# Shaping a minibinder for an ABM domain-containing protein

The target is an ABM domain-containing protein: MTKIYLTGTLTCPDEDIAVVRAALPDHIRLTRAEPGCLSFDIIETVPGTYKVDEIFANRAAFEAHQTRTRASDWYRITGQMARDFAVTEK

The starting binder is: SLKRFSAILRVRNKEGEERVIRIRWENGTYRYSNEGIDVSEHEIIEVEVRGEIRKLRPRLKISENGNPYVKLIVVDEDGEERVLRLYFFPQ

Predicted complex (target, then binder):
Amino acid sequence: MTKIYLTGTLTCPDEDIAVVRAALPDHIRLTRAEPGCLSFDIIETVPGTYKVDEIFANRAAFEAHQTRTRASDWYRITGQMARDFAVTEK
Amino acid sequence: SLKRFSAILRVRNKEGEERVIRIRWENGTYRYSNEGIDVSEHEIIEVEVRGEIRKLRPRLKISENGNPYVKLIVVDEDGEERVLRLYFFPQ
């Protein structure tokens, strides 16, 4: 089974920092509860910059996470923000 | 064999707003950056490619599960064709 690793950054505009901070705990909790989520961490490294590190058990779990996230409040808030991600399957 | 390449895709929506998708591929690892892309509203208007490939044909697609991605048809230095999928991750 090939695991999926994602790492990178999400950058939010200054005016959205407060709402992103407020939404983040629920997003982390819900993601960690998903079948096949092995690890999921989002950490604010400086105001408005979020380091993202994720591990999913297989492609199906990773795709299911993407589908749930696109329907979530997190995506409503962050979907248009700048992302710089690296993905490895191994 | 396909070792590494990079690409810059310029996309434009119906309102004429342009965005950039930057891609780096190296030995099975994909790195990309973008500024909020909606595949239903954006089309690719320009492709810039660098690296160890002969040809790149990108298309914006949506998977059966509704997940947007860029489909890349890549011809490597040896003339071998590969199809790659790079998803736009909402994470």

All structures and binding outcomes here are computed predictions, untested by experiment.

## The pairing strand and nearby loops

Problem: What's the binding verdict on the binder mutation R31K?

Solution: Indifferent, with no real change predicted. Lysine still rests against target A86, but arginine's salt bridge to target D84 disappears, although the charge is conserved. The starting binder remains the working design.

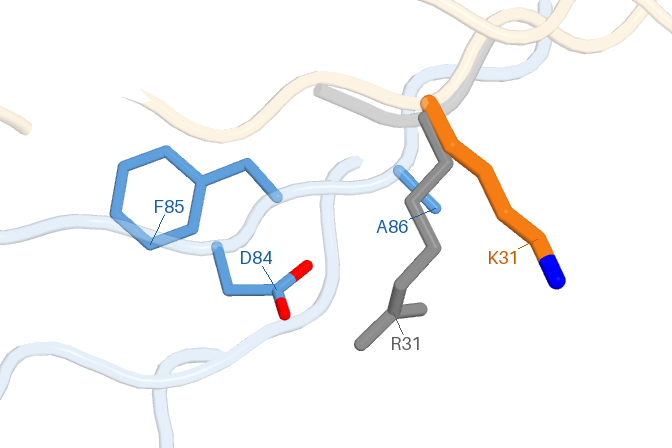
R31K beside target D84, F85 and A86, with the old side chain gray, the new one orange and target residues blue. These views use one predicted model apiece and draw its polar contacts as dashes; the text counts only contacts that most of the models share.

Problem: Is binding impaired by R31N?

Solution: No, it is predicted to hold. Neutral asparagine also keeps the target A86 contact and loses the salt bridge, suggesting that this charge pair contributes little.

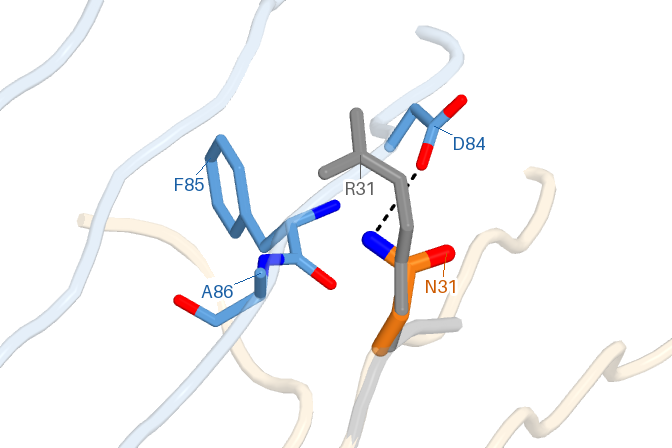
R31N beside target D84, F85 and A86.

Problem: Is the N34R candidate better, worse or tied?

Solution: Tied in predicted binding. Arginine brings a like charge near target R83, but the backbone hydrogen bond to that residue survives.

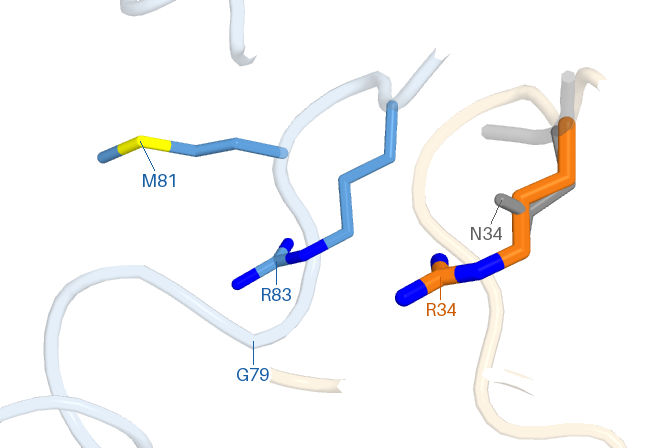
N34R with target G79, M81 and R83.

Problem: What's the verdict on G36S/F88T?

Solution: No real change in modelled binding. Binder position 36 gains a backbone bond to target G79, while position 88 loses its bond to target R70, which binder G66 picks up. Binder F89 also sheds contacts, so gains and losses may cancel.

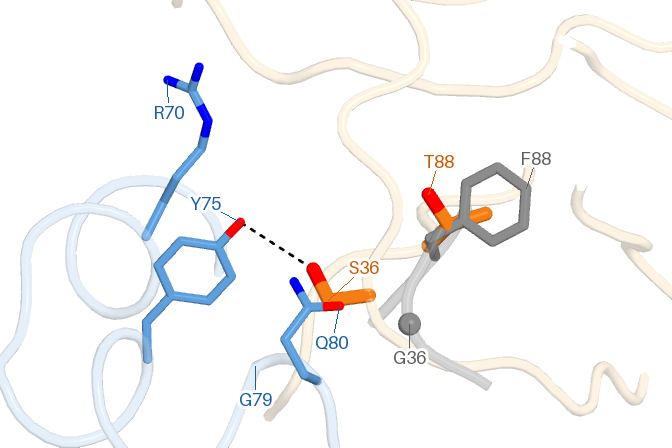
G36S/F88T with target R70, Y75, G79 and Q80.

## The binder's tail and the strands at the interface

Problem: Does F89I impair binding?

Solution: No, predicted binding is preserved. Isoleucine keeps phenylalanine's hydrophobic contacts with target L6, F62 and F85 while giving up Q66 and V87. The aromatic ring appears dispensable.

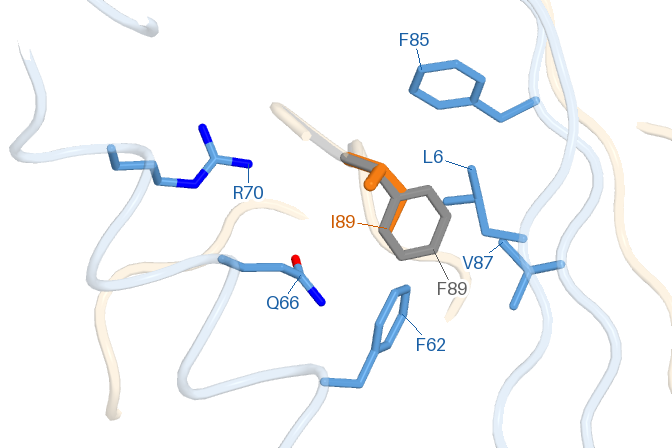
F89I among target L6, F62, Q66, F85 and V87.

Problem: Which tag fits T29F/F89Y: better, worse or tie?

Solution: A predicted tie. Binder F29 lies against target T88, where threonine made a hydrogen bond. Binder Y89 gains a hydrogen bond to target R59 but leaves F85. Elsewhere, bonds form to target E54 and Q66 and break at E63, perhaps an even trade.

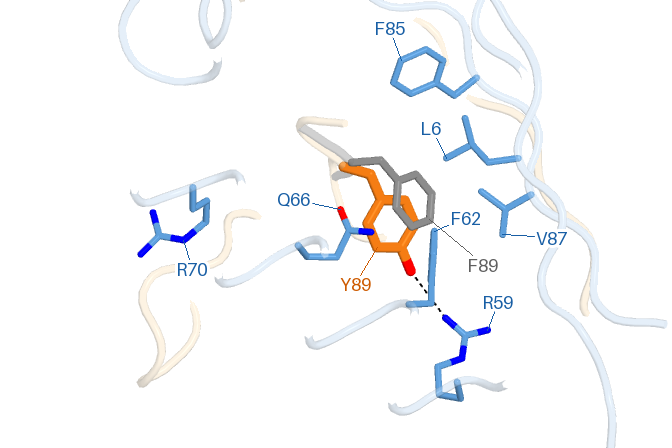
F89Y among target L6, R59, F62 and F85.

Problem: What's the binding verdict on Y30S?

Solution: Indifferent, by prediction. Binder position 30 pairs with target V87 through the backbone, which serine can do as readily as tyrosine.

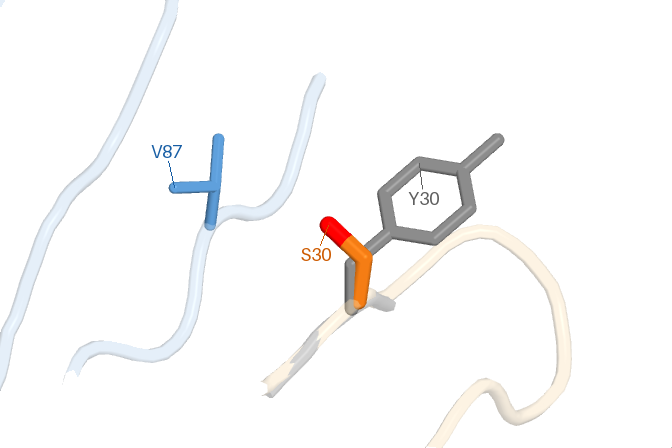
Y30S beside target V87.

Problem: Is binding impaired by Q91H?

Solution: No, it is expected to stay level. Histidine adds a hydrogen bond to target E54 and contacts with F62 and Q66. Meanwhile, binder F89 lets go of target L6, F62 and R83, possibly offsetting the gain.

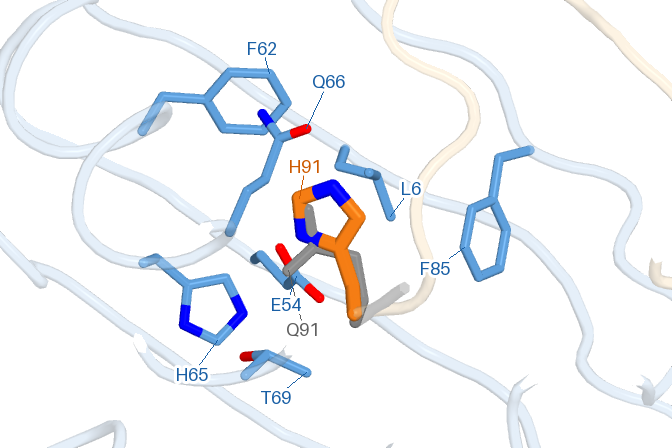
Q91H among target E54, F62, H65 and Q66.

Problem: Does Q91W come out better, worse or tied?

Solution: Tied in computed binding. Tryptophan reaches further across the target, including L10 and V52, but forfeits glutamine's hydrogen bonds to target H27, H65 and W74. Nonpolar contact seems to substitute for polar bonding.

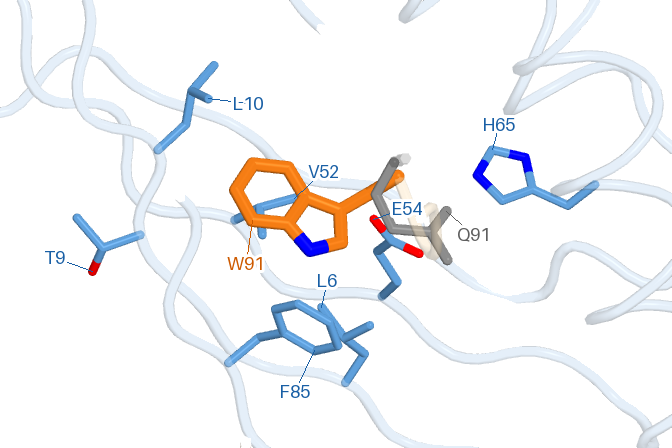
Q91W among target L6, L10, V52 and H65.

Problem: What's the verdict on N34Q/F89M?

Solution: No real change in predicted binding. Glutamine retains the backbone pairing with target R83, and flexible methionine covers most of phenylalanine's patch, missing target V87. Binder E35 newly touches target A82, without evident benefit.

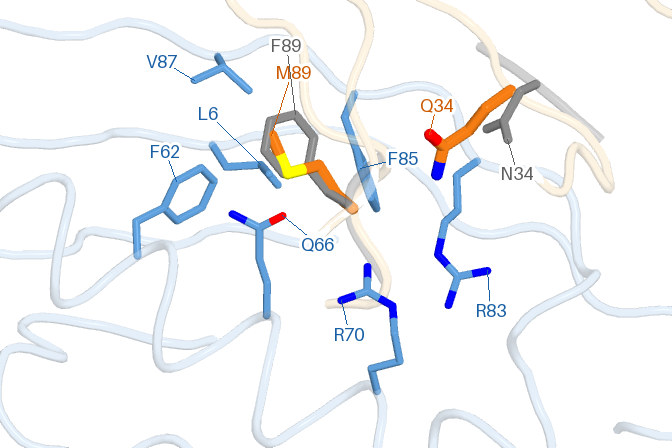
N34Q/F89M with target L6, F62, R83, F85 and V87.

Problem: Does P68Y impair binding?

Solution: No, modelled binding holds. Proline leans on target R70, whereas tyrosine finds no lasting partner, so that contact looks expendable.

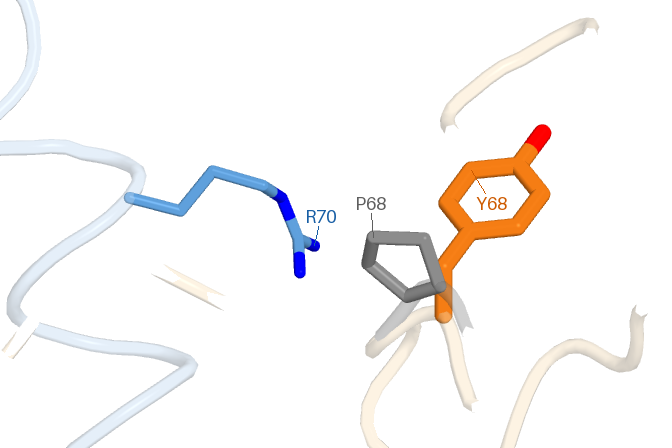
P68Y near target R70.

Problem: Is F89L/P90D better, worse or tied?

Solution: A predicted tie. Leucine preserves most of the hydrophobic contacts. Aspartate stays against target T69, R70 and Y75 but loses Q66 and the backbone bond to R83; its negative charge near R70 may compensate. The working design is still the starting binder.

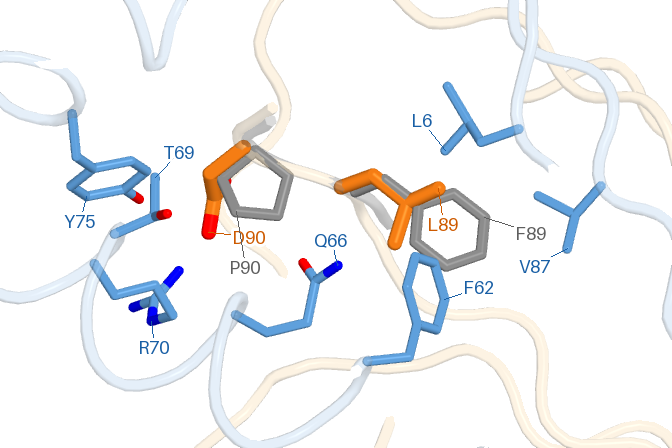
F89L/P90D with target L6, F62, T69, R70 and Y75.

Problem: What's the binding verdict on F89P?

Solution: Favorable, with much stronger binding predicted. Proline keeps only target L6, F62 and Q66, yet new hydrogen bonds join binder N34 to the target R83 backbone and binder Q91 to target E54. Its own contacts do not explain the gain. Since candidates with isoleucine, tyrosine, methionine or leucine here all tie, proline's ring may help by holding the tail's backbone in a suitable shape. F89P enters the working design.

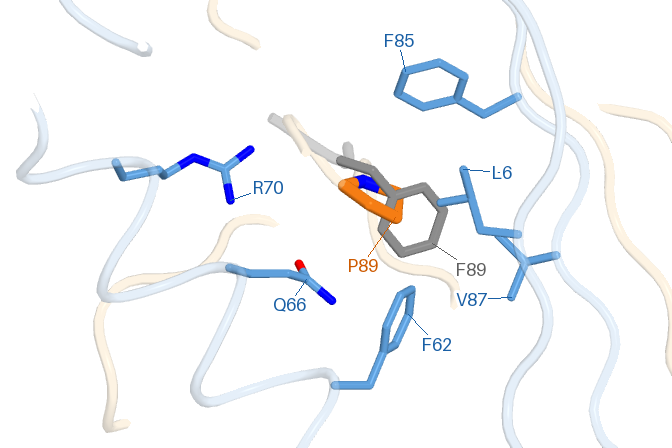
F89P among target L6, F62, Q66, F85 and V87.

Problem: Is binding impaired by S33H/P89E?

Solution: Yes, severely, in the prediction. Histidine loses serine's snug contact with target D84. Glutamate adds contacts, including a hydrogen bond to target Q66, but sets a charge against hydrophobic L6, F62 and F85. The bonds gained with F89P vanish too. A looser tail, a buried charge or the bulkier residue 33 could each be responsible. The working design keeps S33 and P89.

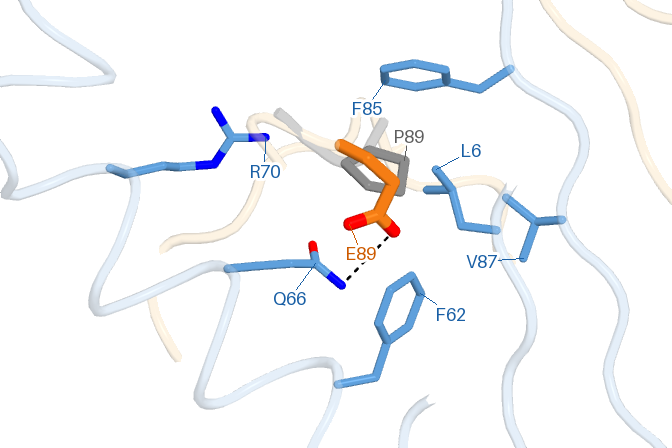
P89E among target L6, F62, Q66 and F85.

Problem: Which tag fits S33R/P90T: better, worse or tie?

Solution: Worse, with far weaker binding expected. Arginine gives up target D84 and only grazes R83. Threonine keeps target Y75 and the backbone bond to R83, but loses proline's seat on the helix at Q66, T69 and R70. Either mutation could account for the drop, and neither is kept.

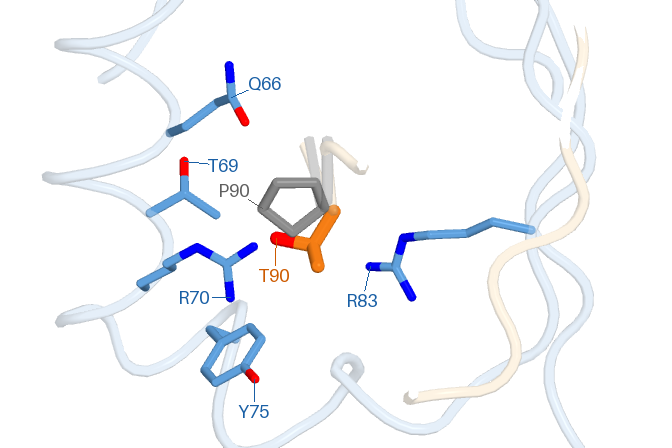
P90T with target Q66, T69, R70, Y75 and R83.

## Around target F85 and the neighboring helices

Problem: What's the verdict on Y32M/N34Y?

Solution: Favorable, with stronger predicted binding. Both positions keep their backbone pairing. Methionine holds onto target F85 but releases R83, while the new tyrosine lies against both, replacing asparagine's side-chain hydrogen bond. Binder E35 and G36 also engage target A82 and Q80, though binder Q91 loses target E54 and F85. A ring may fit better at 34 than at 32, but the credit belongs to the pair, and both join the working design.

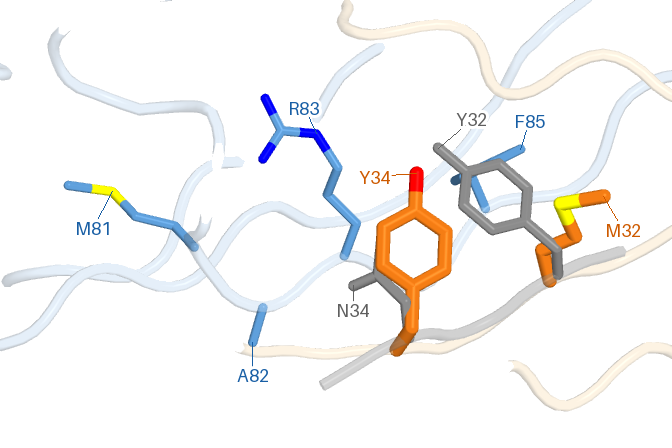
Y32M/N34Y beside target M81, A82, R83 and F85.

Problem: Does M32Y/I37N impair binding?

Solution: Yes, modelled binding falls sharply. Asparagine reaches target Y75 and hydrogen-bonds to Q80, which isoleucine hardly brushes. The restored tyrosine still meets target F85, but binder Y34 loses its side-chain contacts with target R83 and F85, and binder S33 leaves target D84. The neighboring tyrosines may crowd each other, although I37N could also be at fault. Neither mutation is kept.

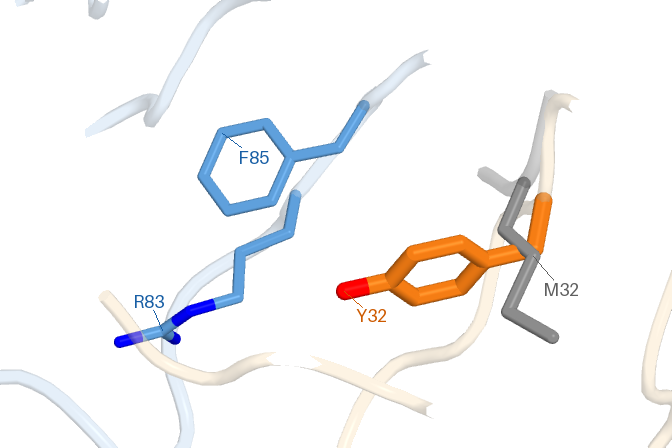
M32Y beside target R83 and F85.

Problem: Is Y30I/P90K better, worse or tied?

Solution: Far worse in predicted binding. Isoleucine keeps the backbone pairing but loses the contacts that binder Y30 now makes with target F85 and V87. Binder M32 and Y34 slip off the target F85 side chain as well. Lysine replaces proline's contact with target R70 with a probably repulsive like charge. The two effects cannot be separated, and the working design stays as it is.

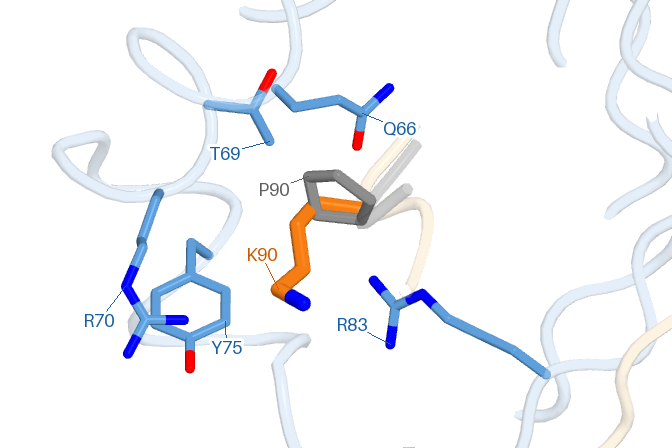
P90K with target Q66, T69, R70, Y75 and R83.

## The whole interface

The best design overall carries Y32M/N34Y/F89P and is predicted to bind far better than the start: SLKRFSAILRVRNKEGEERVIRIRWENGTYRMSYEGIDVSEHEIIEVEVRGEIRKLRPRLKISENGNPYVKLIVVDEDGEERVLRLYFPPQ

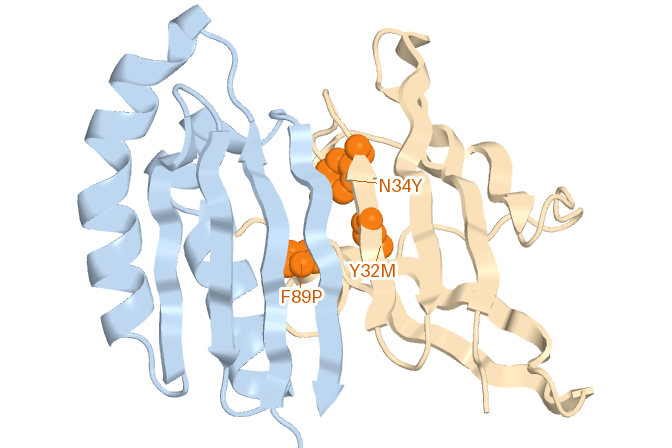
The final complex, with the target pale blue, the binder pale orange and the Y32M/N34Y/F89P side chains as orange spheres.

The predictions favor a binder strand whose positions 30, 32 and 34 pair through the backbone with target V87, F85 and R83. Tyrosine, methionine and tyrosine at those positions gather around target F85, while a small serine at 33 sits against target D84. Binder position 31 tolerates losing its salt bridge, at least in the starting design.

In the tail, they favor proline at 89 against target L6 and F62, and proline at 90 against target Q66, T69, R70 and Y75. Binder position 91 accepts glutamine, histidine or tryptophan in the starting design, where extra contacts alone bring no predicted gain.

The features to avoid are less certain, because each appears alongside another mutation: bulk at binder position 33, glutamate at 89, threonine or lysine at 90, asparagine at 37, and, once Y34 is present, adding a ring at 32 or removing the one at 30.